Nanobody design against a DUF4387 family protein

The target was a DUF4387 family protein from Micromonosporaceae, with the sequence: MSDIRSDCSTFRTRNAGAFLVSADMVFNTEEAYLKWRDSGVVNAEAIAELLRVDPATVQVIDYPSANAIKVTMPRRTVAGGPDDTDLDSAAQFVPLLSLRLP

The starting nanobody, numbered sequentially rather than by an antibody scheme, was: QVQLVESGGGLVQAGGSLRLSCAASGRTFSIFGEAWFRQAPGKEREFVAAVFWGGRTDYADSVKGRFTISRDNAKNTVFLQMNSLKPEDTAVYYCAALRITRGGGSLILTPYWGQGTQVTVSS

Predicted complex (target, then binder):
């Protein structure tokens, strides 16, 4: 069975305005994208459980032309270094690295 | 580019402690965090703990209060102190290093993984 590591080797994350953050899971091939999209594994409830947020605040958006699934959620306030809130956004998405297909 | 070697796994009785290490080598500048994941037989891989630039930590609810993640910057090594171990903590534990690069208005997160170390907690 595939896990996210083999099908999606990088994530693209960013702040989305003042209150939201997003991560794009850009799949390595169209075949991998379709497999993950059609599995139903990437849904707001599952993502919210992994990221420990309210499912009502999570959006999962398909971008077939980019072979990607986008996840958005509210920004978490983080006591981090003085440097960069972008790093805090990337940190929020780290648990997505545990996703697997059954 | 980044090589990770886990160590410190083994067999321990319930209630005991273990300390896992993850030593990083190679191109380690621009690593902004390290994390531990675990996978038990027949179960999905789960997030355990992470430590990030600036010292921020994050823990799965199932381990909070029992496990502590820390980093020794001089040694490029991250540790997971596991106390009050339970049989359900039995798993292969994987270290991941989290590289960040900037691409336009976004960050590109690239994880690098170790090979894993077995932890077995007997009842």
């Amino acid at each position: 069975m595939s896990d996210i590591r083999s099908d999606c080797s990088t994530f693209r994350t960013r702040n989305a305005g003042a209150f939201l953050v997003s991560a794009d899971m850009v799949f390595n091939t169209e075949e991998a994208y379709l497999k993950w999209r059609d599995s139903g594994v990437v849904n707001a409830e599952a993502i919210a459980e992994l990221l420990r947020v309210d499912p009502a605040t999570v959006q999962v958006i398909d971008y077939p032309s980019a072979n990607a699934i986008k996840v958005t959620m509210p920004r978490r306030t983080v006591a981090g270094g003085p440097d960069d809130t972008d790093l805090d956004s990337a940190a929020q998405f780290v648990p997505l690295l545990s996703l697997r297909l059954p | 580019q980044v090589q990770l070697v886990e160590s410190g796994g083994g067999l321990v009785q319930a209630g005991g402690s273990l300390r896992l290490s993850c030593a990083a080598s190679g191109r380690t500048f621009s690593i902004f965090g390290e994390a531990w994941f675990r996978q038990a037989p027949g179960k999905e891989r789960e997030f355990v703990a992470a430590v990030f630039w600036g010292g921020r930590t994050d823990y799965a609810d199932s381990v909070k209060g029992r496990f502590t993640i820390s980093r020794d910057n001089a040694k490029n090594t991250v540790f997971l102190q596991m106390n009050s171990l339970k049989p359900e903590d039995t798993a292969v534990y994987y270290c991941a290093a989290l590289r960040i690069t900037r691409g336009g208005g976004s960050l590109i997160l690239t994880p690098y993984w170790g090979q894993g170390t077995q932890v077995t907690v007997s009842s």

All structures and effects on binding below were computed, not measured.

The first mutant, Leu98→Phe/Leu107→Ala, was a poorer predicted binder than its parent, the starting design. In the parent's CDR3, Leu98 rested on target Val94, while Leu107 paired its backbone with target Thr13 and leaned on target Asp86 and Leu87. The mutant could not be placed reliably. Crowding by the ring or lost packing at the alanine could have been responsible.

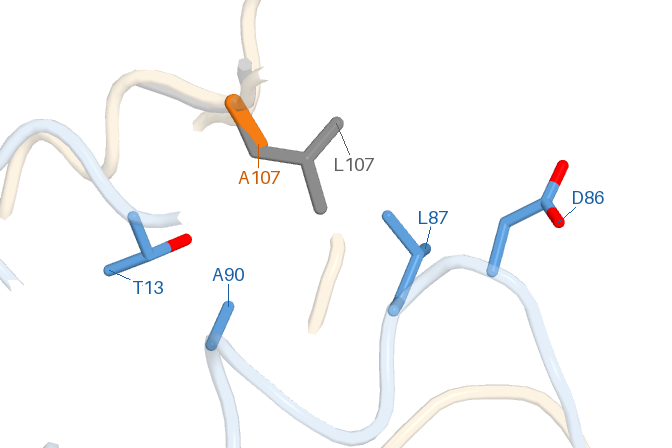
Binder Leu107→Ala near target Thr13, Asp86 and Leu87, with the old side chain in gray, the new one in orange and target residues in blue. These views use one predicted model apiece and draw its polar contacts as dashes; the text follows the consensus of the predictions, so the two can differ.

With Phe52→Ile/Ile100→Leu, computed binding went down. Phe52 in CDR2 had covered target Ala91 and Val94, and Ile100 in CDR3 had touched target Leu87. The model found no dependable arrangement for the mutant. Both new residues were still hydrophobic, which suggests that shape mattered for at least one of them.

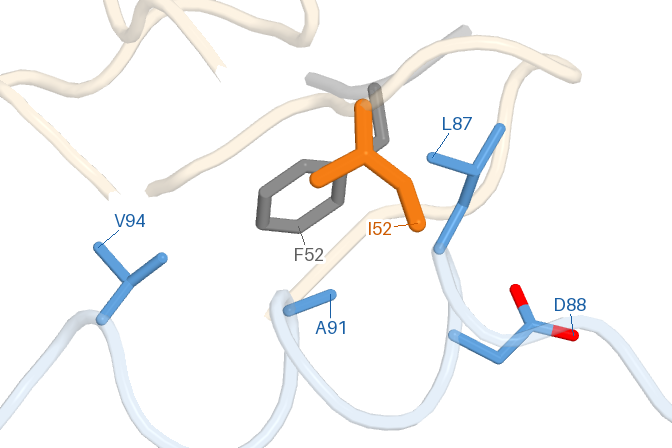
Binder Phe52→Ile beside target Leu87, Ala91 and Val94.

Asp58→Glu/Leu107→Asn left computed binding about level, and the parent stayed. The longer acid in CDR2 moved its salt bridge from target Arg52 to Arg76, and binder Asp61 took over the pairing with Arg52. Asn107 kept the backbone bond to target Thr13 and traded leucine's packing for a hydrogen bond to the backbone of target Asp86. Gains and losses may have cancelled.

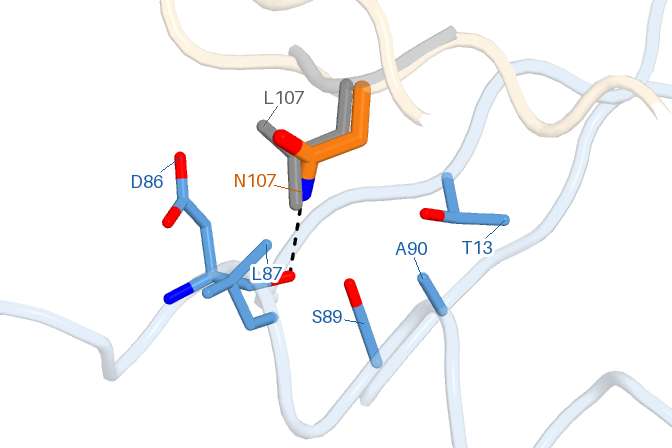
Binder Leu107→Asn with target Thr13, Asp86 and Leu87.

Phe32→Val/Asp58→Lys was far less likely to bind, by the model, and its position on the target was uncertain. Phe32 in CDR1 had lain across target Leu87, Ala90 and Ala91, a patch that valine is probably too small to span. Lysine put a positive charge where Asp58 had paired with target Arg52. Either change could explain the drop.

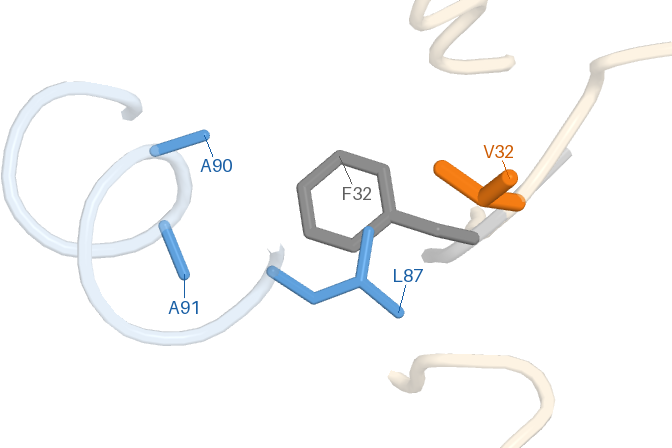
Binder Phe32→Val facing target Leu87, Ala90 and Ala91.

The CDR2 mutant Phe52→Arg/Arg56→Phe was expected to be a much weaker binder. It removed the positive charge of Arg56 from the vicinity of target Arg76, but also replaced the ring over target Ala91 and Val94 with a charged side chain. No trustworthy complex emerged, though the cost of burying arginine against nonpolar residues is a plausible cause.

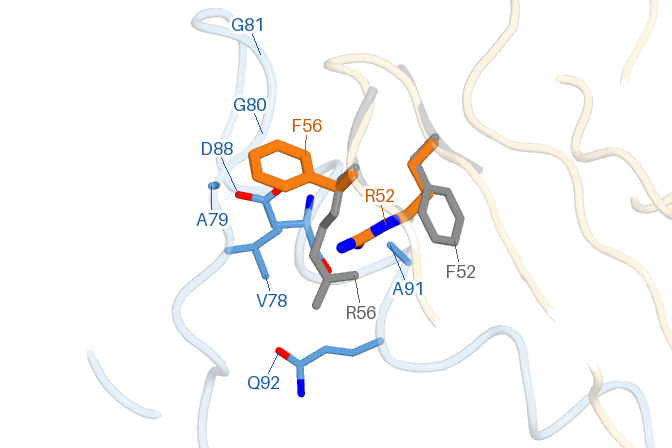
Binder Phe52→Arg/Arg56→Phe laid onto the parent's pose, near target Val78, Asp88, Ala91 and Gln92.

With Ile100→Val/Gly103→Asp in CDR3, computed binding went up, and this mutant became the parent. Valine still reached target Leu87. Gly103 had only grazed target Arg12, whereas aspartate lay against it and formed a salt bridge. Framework Glu44 also came to rest on target Arg100. The new charge pair is an appealing explanation, although neither change was tested alone.

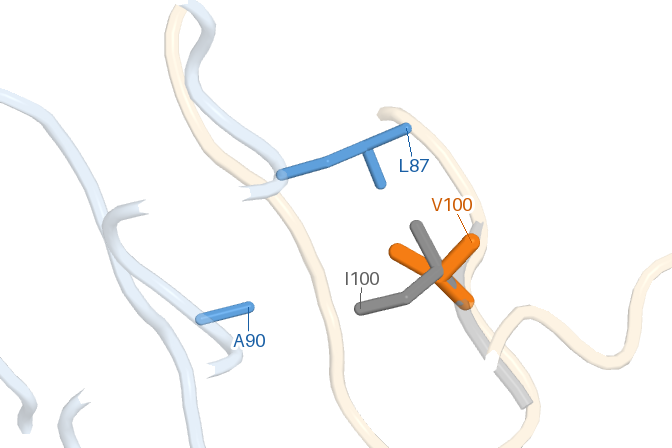
Binder Ile100→Val next to target Leu87 and Ala90.

Gly105→Phe/Leu109→Gly gave a far poorer predicted binder. In CDR3, Leu109 had met target Phe11 through both backbone hydrogen bonding and side-chain packing, while Gly105 had just brushed target Arg14. The mutant's placement was unreliable. Glycine at 109 may have loosened the backbone pairing, and a ring at 105 may have distorted the loop.

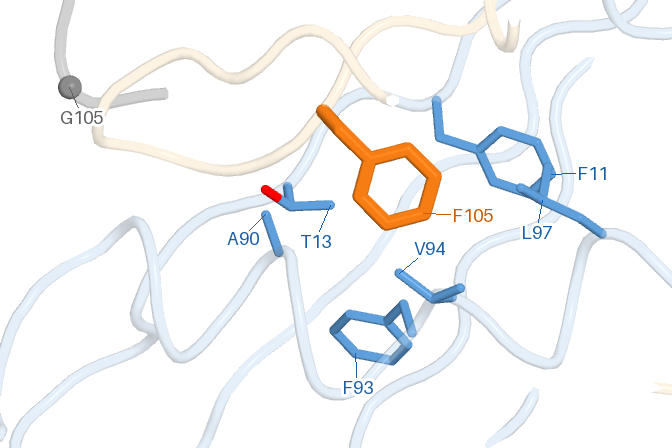
Binder Gly105→Phe laid onto the parent's pose, with target Phe11, Thr13, Phe93 and Val94.

By the model, Asp58→Leu/Leu98→Val was less likely to bind. Leucine could not replace the salt bridge from Asp58 to target Arg52, and the shorter valine may have fallen short of target Val94, which Leu98 had touched. Without a well-defined complex, these remained inferences from the parent.

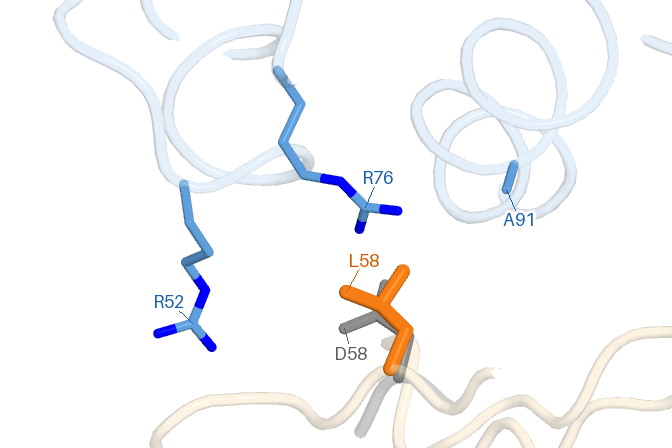
Binder Asp58→Leu near target Arg52, Arg76 and Ala91.

Phe32→Tyr/Leu98→Glu sent computed binding sharply down and left the binding geometry unresolved. Both changes brought polar groups to nonpolar contacts: a hydroxyl where Phe32 met target Leu87, Ala90 and Ala91, and a carboxylate where Leu98 met target Val94. Stripping water from such groups without giving them a partner is costly, which may explain the loss.

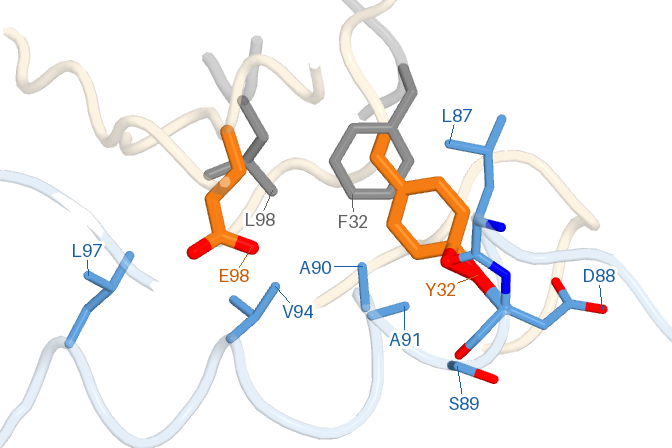
Binder Phe32→Tyr/Leu98→Glu along target Leu87, Ala90, Ala91 and Val94.

Phe32→Pro/Gly105→His was expected to bind much more weakly, and the model could not settle on a placement. Proline took the aromatic ring off the patch around target Ala90 and may also have bent CDR1. Histidine added bulk where Gly105 had skimmed target Arg14. Their effects could not be separated.

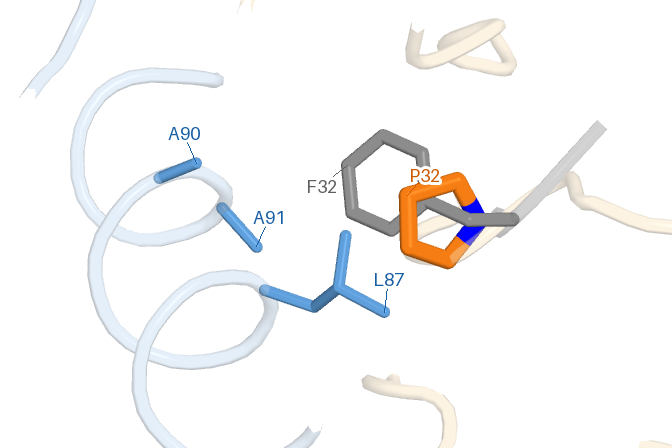
Binder Phe32→Pro opposite target Leu87, Ala90 and Ala91.

The single change Thr110→Asn produced a better predicted binder and was carried forward. This CDR3 residue gave up packing against target Thr10 for a hydrogen bond to target Arg5. Neighbouring Leu109 gained a backbone hydrogen bond to the same arginine and a contact with target Leu97. Binder Arg45 now lay near target Arg100 instead of Arg5. Better engagement of Arg5 apparently outweighed the lost contacts of binder Glu44 and Tyr59 with target Arg100 and Arg52, respectively.

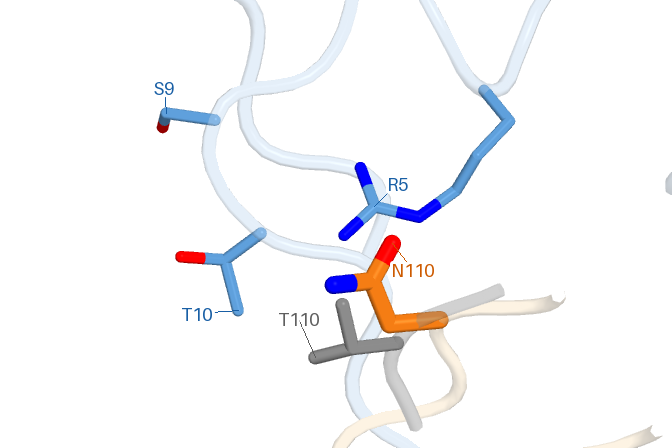
Binder Thr110→Asn with target Arg5, Ser9 and Thr10.

Leu98→Phe on its own lowered computed binding. The ring kept leucine's contact with target Val94 and also reached target Leu97, while binder Leu109 gained packing on Val94 and binder Tyr59 regained its bond to target Arg52. These added contacts did not explain the result. The space may simply suit leucine better than a rigid ring.

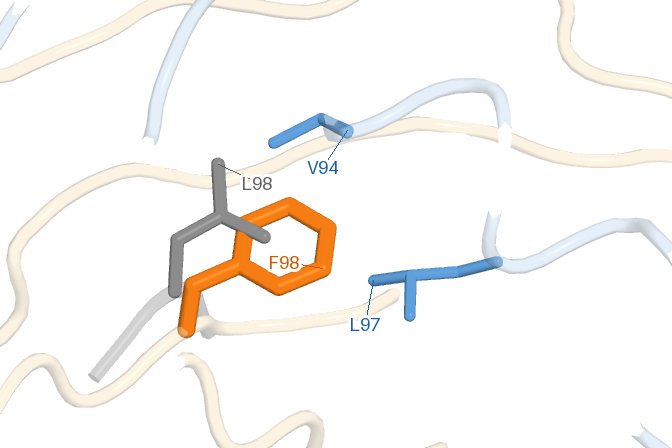
Binder Leu98→Phe beside target Val94 and Leu97.

Arg99→Glu/Ser106→Gly was more likely to bind, by the model, and became the parent. Position 99 in CDR3 had no consistent target contact with either charge. Ser106 had rested on target Arg12, whereas glycine only skirted target Arg12, Thr13 and Arg14. Binder Tyr59 bonded to target Arg52 and binder Leu109 reached target Val94, but that had also happened in the preceding mutant. Less positive charge facing an arginine-rich surface, or a more flexible loop, might have helped.

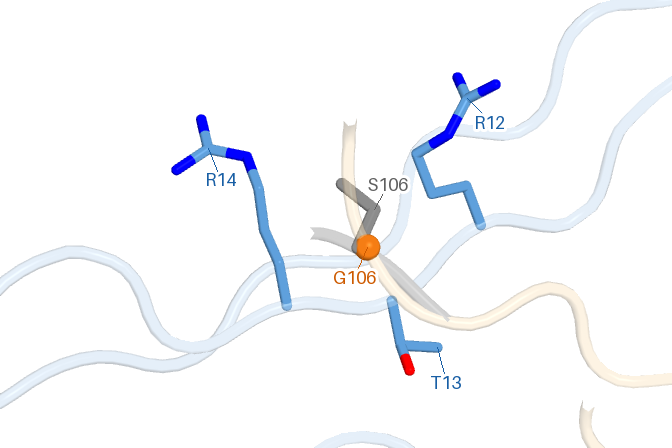
Binder Ser106→Gly alongside target Arg12, Thr13 and Arg14.

For Phe52→Tyr/Arg56→Lys/Asp103→Asn, computed binding was essentially unchanged, so the parent was retained. Tyr52 still covered target Ala91 and Val94 and added a hydrogen bond to the Ala91 backbone. Lys56 preserved the salt bridge that Arg56 by now made with target Asp88. Neutral Asn103 lost the salt bridge to target Arg12, perhaps offsetting a gain elsewhere.

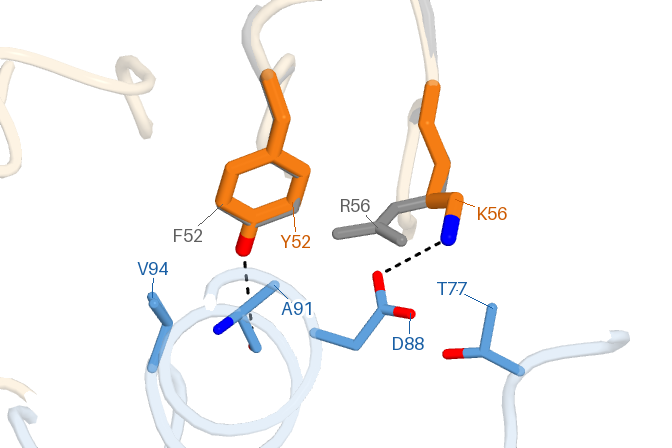
Binder Phe52→Tyr/Arg56→Lys near target Thr77, Asp88, Ala91 and Val94.

Tyr59→Glu/Leu109→Phe was a much poorer predicted binder. Position 59 in CDR2 kept its backbone bond to target Arg52. Phe109 stayed paired with target Phe11 and newly touched target Thr13, but lost the packing on target Val94 and the backbone bond to target Arg5. The ring may have shifted this stretch of CDR3, although a cost from replacing Tyr59 could not be excluded.

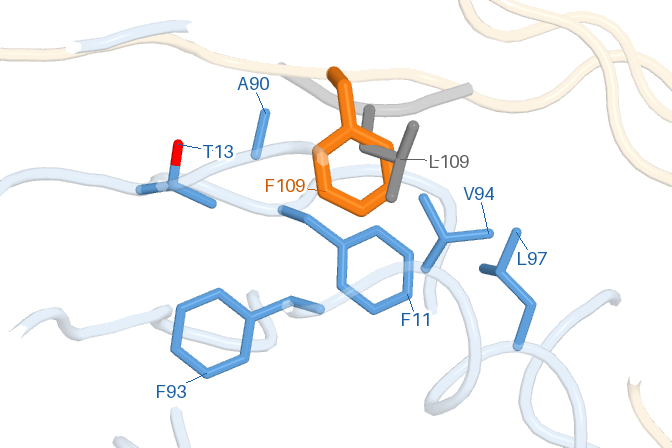
Binder Leu109→Phe among target Phe11, Thr13, Val94 and Leu97.

With Phe32→Ile/Asp58→Glu/Leu109→Trp, computed binding fell steeply. Ile32 hardly reached target Ala90, giving up the patch that phenylalanine had covered. Asp58 had bridged target Arg52 and Arg76, whereas glutamate kept only Arg76 and touched target Ala91. Trp109 retained the backbone bonds and hydrogen-bonded to target Thr13, but left target Leu97. Binder Leu98 and Leu107 also came away from target Val94 and Leu87, respectively, suggesting a disturbed hydrophobic centre.

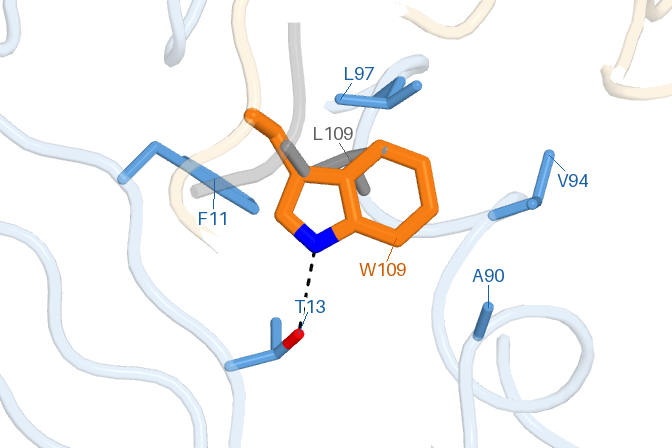
Binder Leu109→Trp among target Phe11, Thr13, Ala90 and Val94.

Gly54→Ser/Arg56→Lys/Thr101→Ile was expected to be a stronger binder, and it replaced the parent. Lys56 held the salt bridge to target Asp88 and added a hydrogen bond to the backbone of target Asp83, while binder Leu107 gained contact with target Ala90. Positions 54 in CDR2 and 101 in CDR3 made no lasting target contact before or after, but could have influenced loop shape. Lys56 had also appeared in a neutral mutant, so it could not be credited alone.

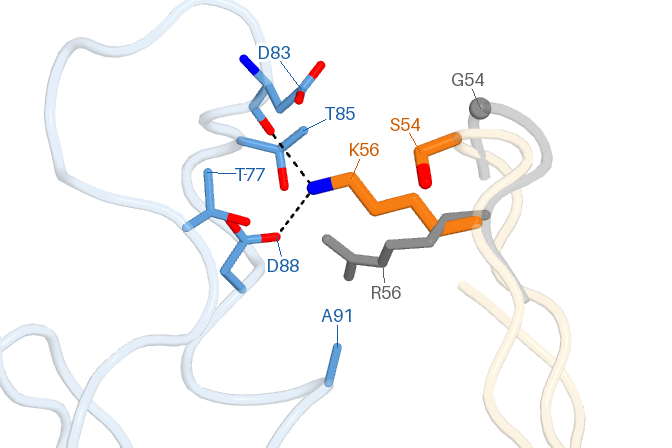
Binder Gly54→Ser/Arg56→Lys near target Asp83, Thr85 and Asp88.

Lys56→Ile/Gly105→Asn/Leu107→Ile made the nanobody less likely to bind, by the model. Ile56 touched target Asp88 but could supply neither lysine's salt bridge nor its bond to target Asp83. Asn105 settled against target Arg12, and Ile107 kept leucine's contacts while adding target Asp86. Binder Phe32, however, slipped off target Ala90 and Ala91, and binder Leu109 off target Val94. Both the polar and the nonpolar losses may have contributed.

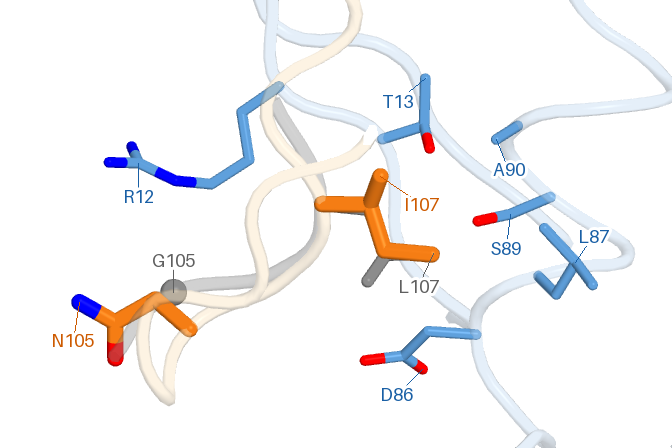
Binder Gly105→Asn/Leu107→Ile with target Arg12, Thr13, Asp86 and Leu87.

Ser30→Gly/Phe52→Tyr was about as good a predicted binder as the parent and was not kept. Position 30 in CDR1 had no regular target contact in either form. Tyr52 again preserved the packing on target Ala91 and Val94 and bonded to the Ala91 backbone. That bond may only have repaid the cost of taking the hydroxyl out of water.

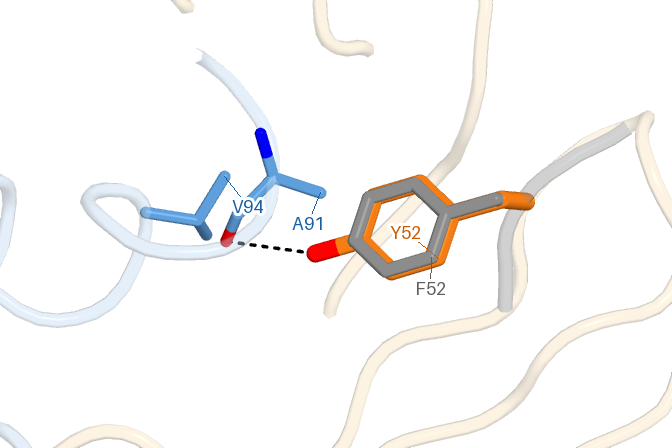
Binder Phe52→Tyr over target Ala91 and Val94.

The best design overall carried Gly54→Ser/Arg56→Lys/Arg99→Glu/Ile100→Val/Thr101→Ile/Gly103→Asp/Ser106→Gly/Thr110→Asn and was a far better predicted binder than the start. Its sequence was: QVQLVESGGGLVQAGGSLRLSCAASGRTFSIFGEAWFRQAPGKEREFVAAVFWSGKTDYADSVKGRFTISRDNAKNTVFLQMNSLKPEDTAVYYCAALEVIRDGGGLILNPYWGQGTQVTVSS

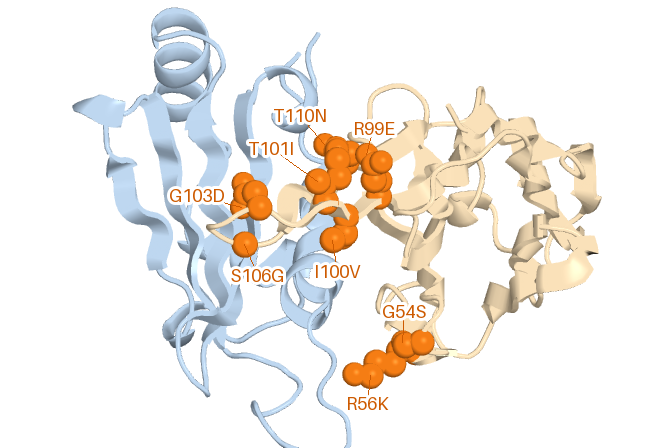
The whole final complex, with the target in pale blue, the binder in pale orange and side chains that differ from the start as orange spheres.

Taken together, the predictions favored a closely fitted hydrophobic centre over target Leu87, Ala90, Ala91, Val94 and Leu97. The binder supplied it with Phe32, an aromatic ring at 52 (phenylalanine or tyrosine), Leu98 and Leu109, supported by framework Phe37 and Phe47. Beside this centre, the backbones of binder residues 107 and 109 paired with the target strand at Thr13 and Phe11.

Around the rim, the predictions favored matching charges and hydrogen bonds: an acid at binder 58 for target Arg52 and Arg76, binder Asp103 for target Arg12, a basic residue at binder 56 for target Asp88, and binder Arg102, which was never varied, for target Asp86. Binder Asn110, facing target Arg5, was the only gain traced to a single change.

The predictions disfavored mutants that replaced binder Phe32 or Leu98, removed the ring at 52, put glycine or an aromatic residue at 109, enlarged Gly105, dropped the acid at 58 or made 56 hydrophobic. Apart from Leu98→Phe, these changes always came with others, so they are warnings rather than isolated effects. Extra contacts from a bulkier side chain were no guarantee of stronger computed binding.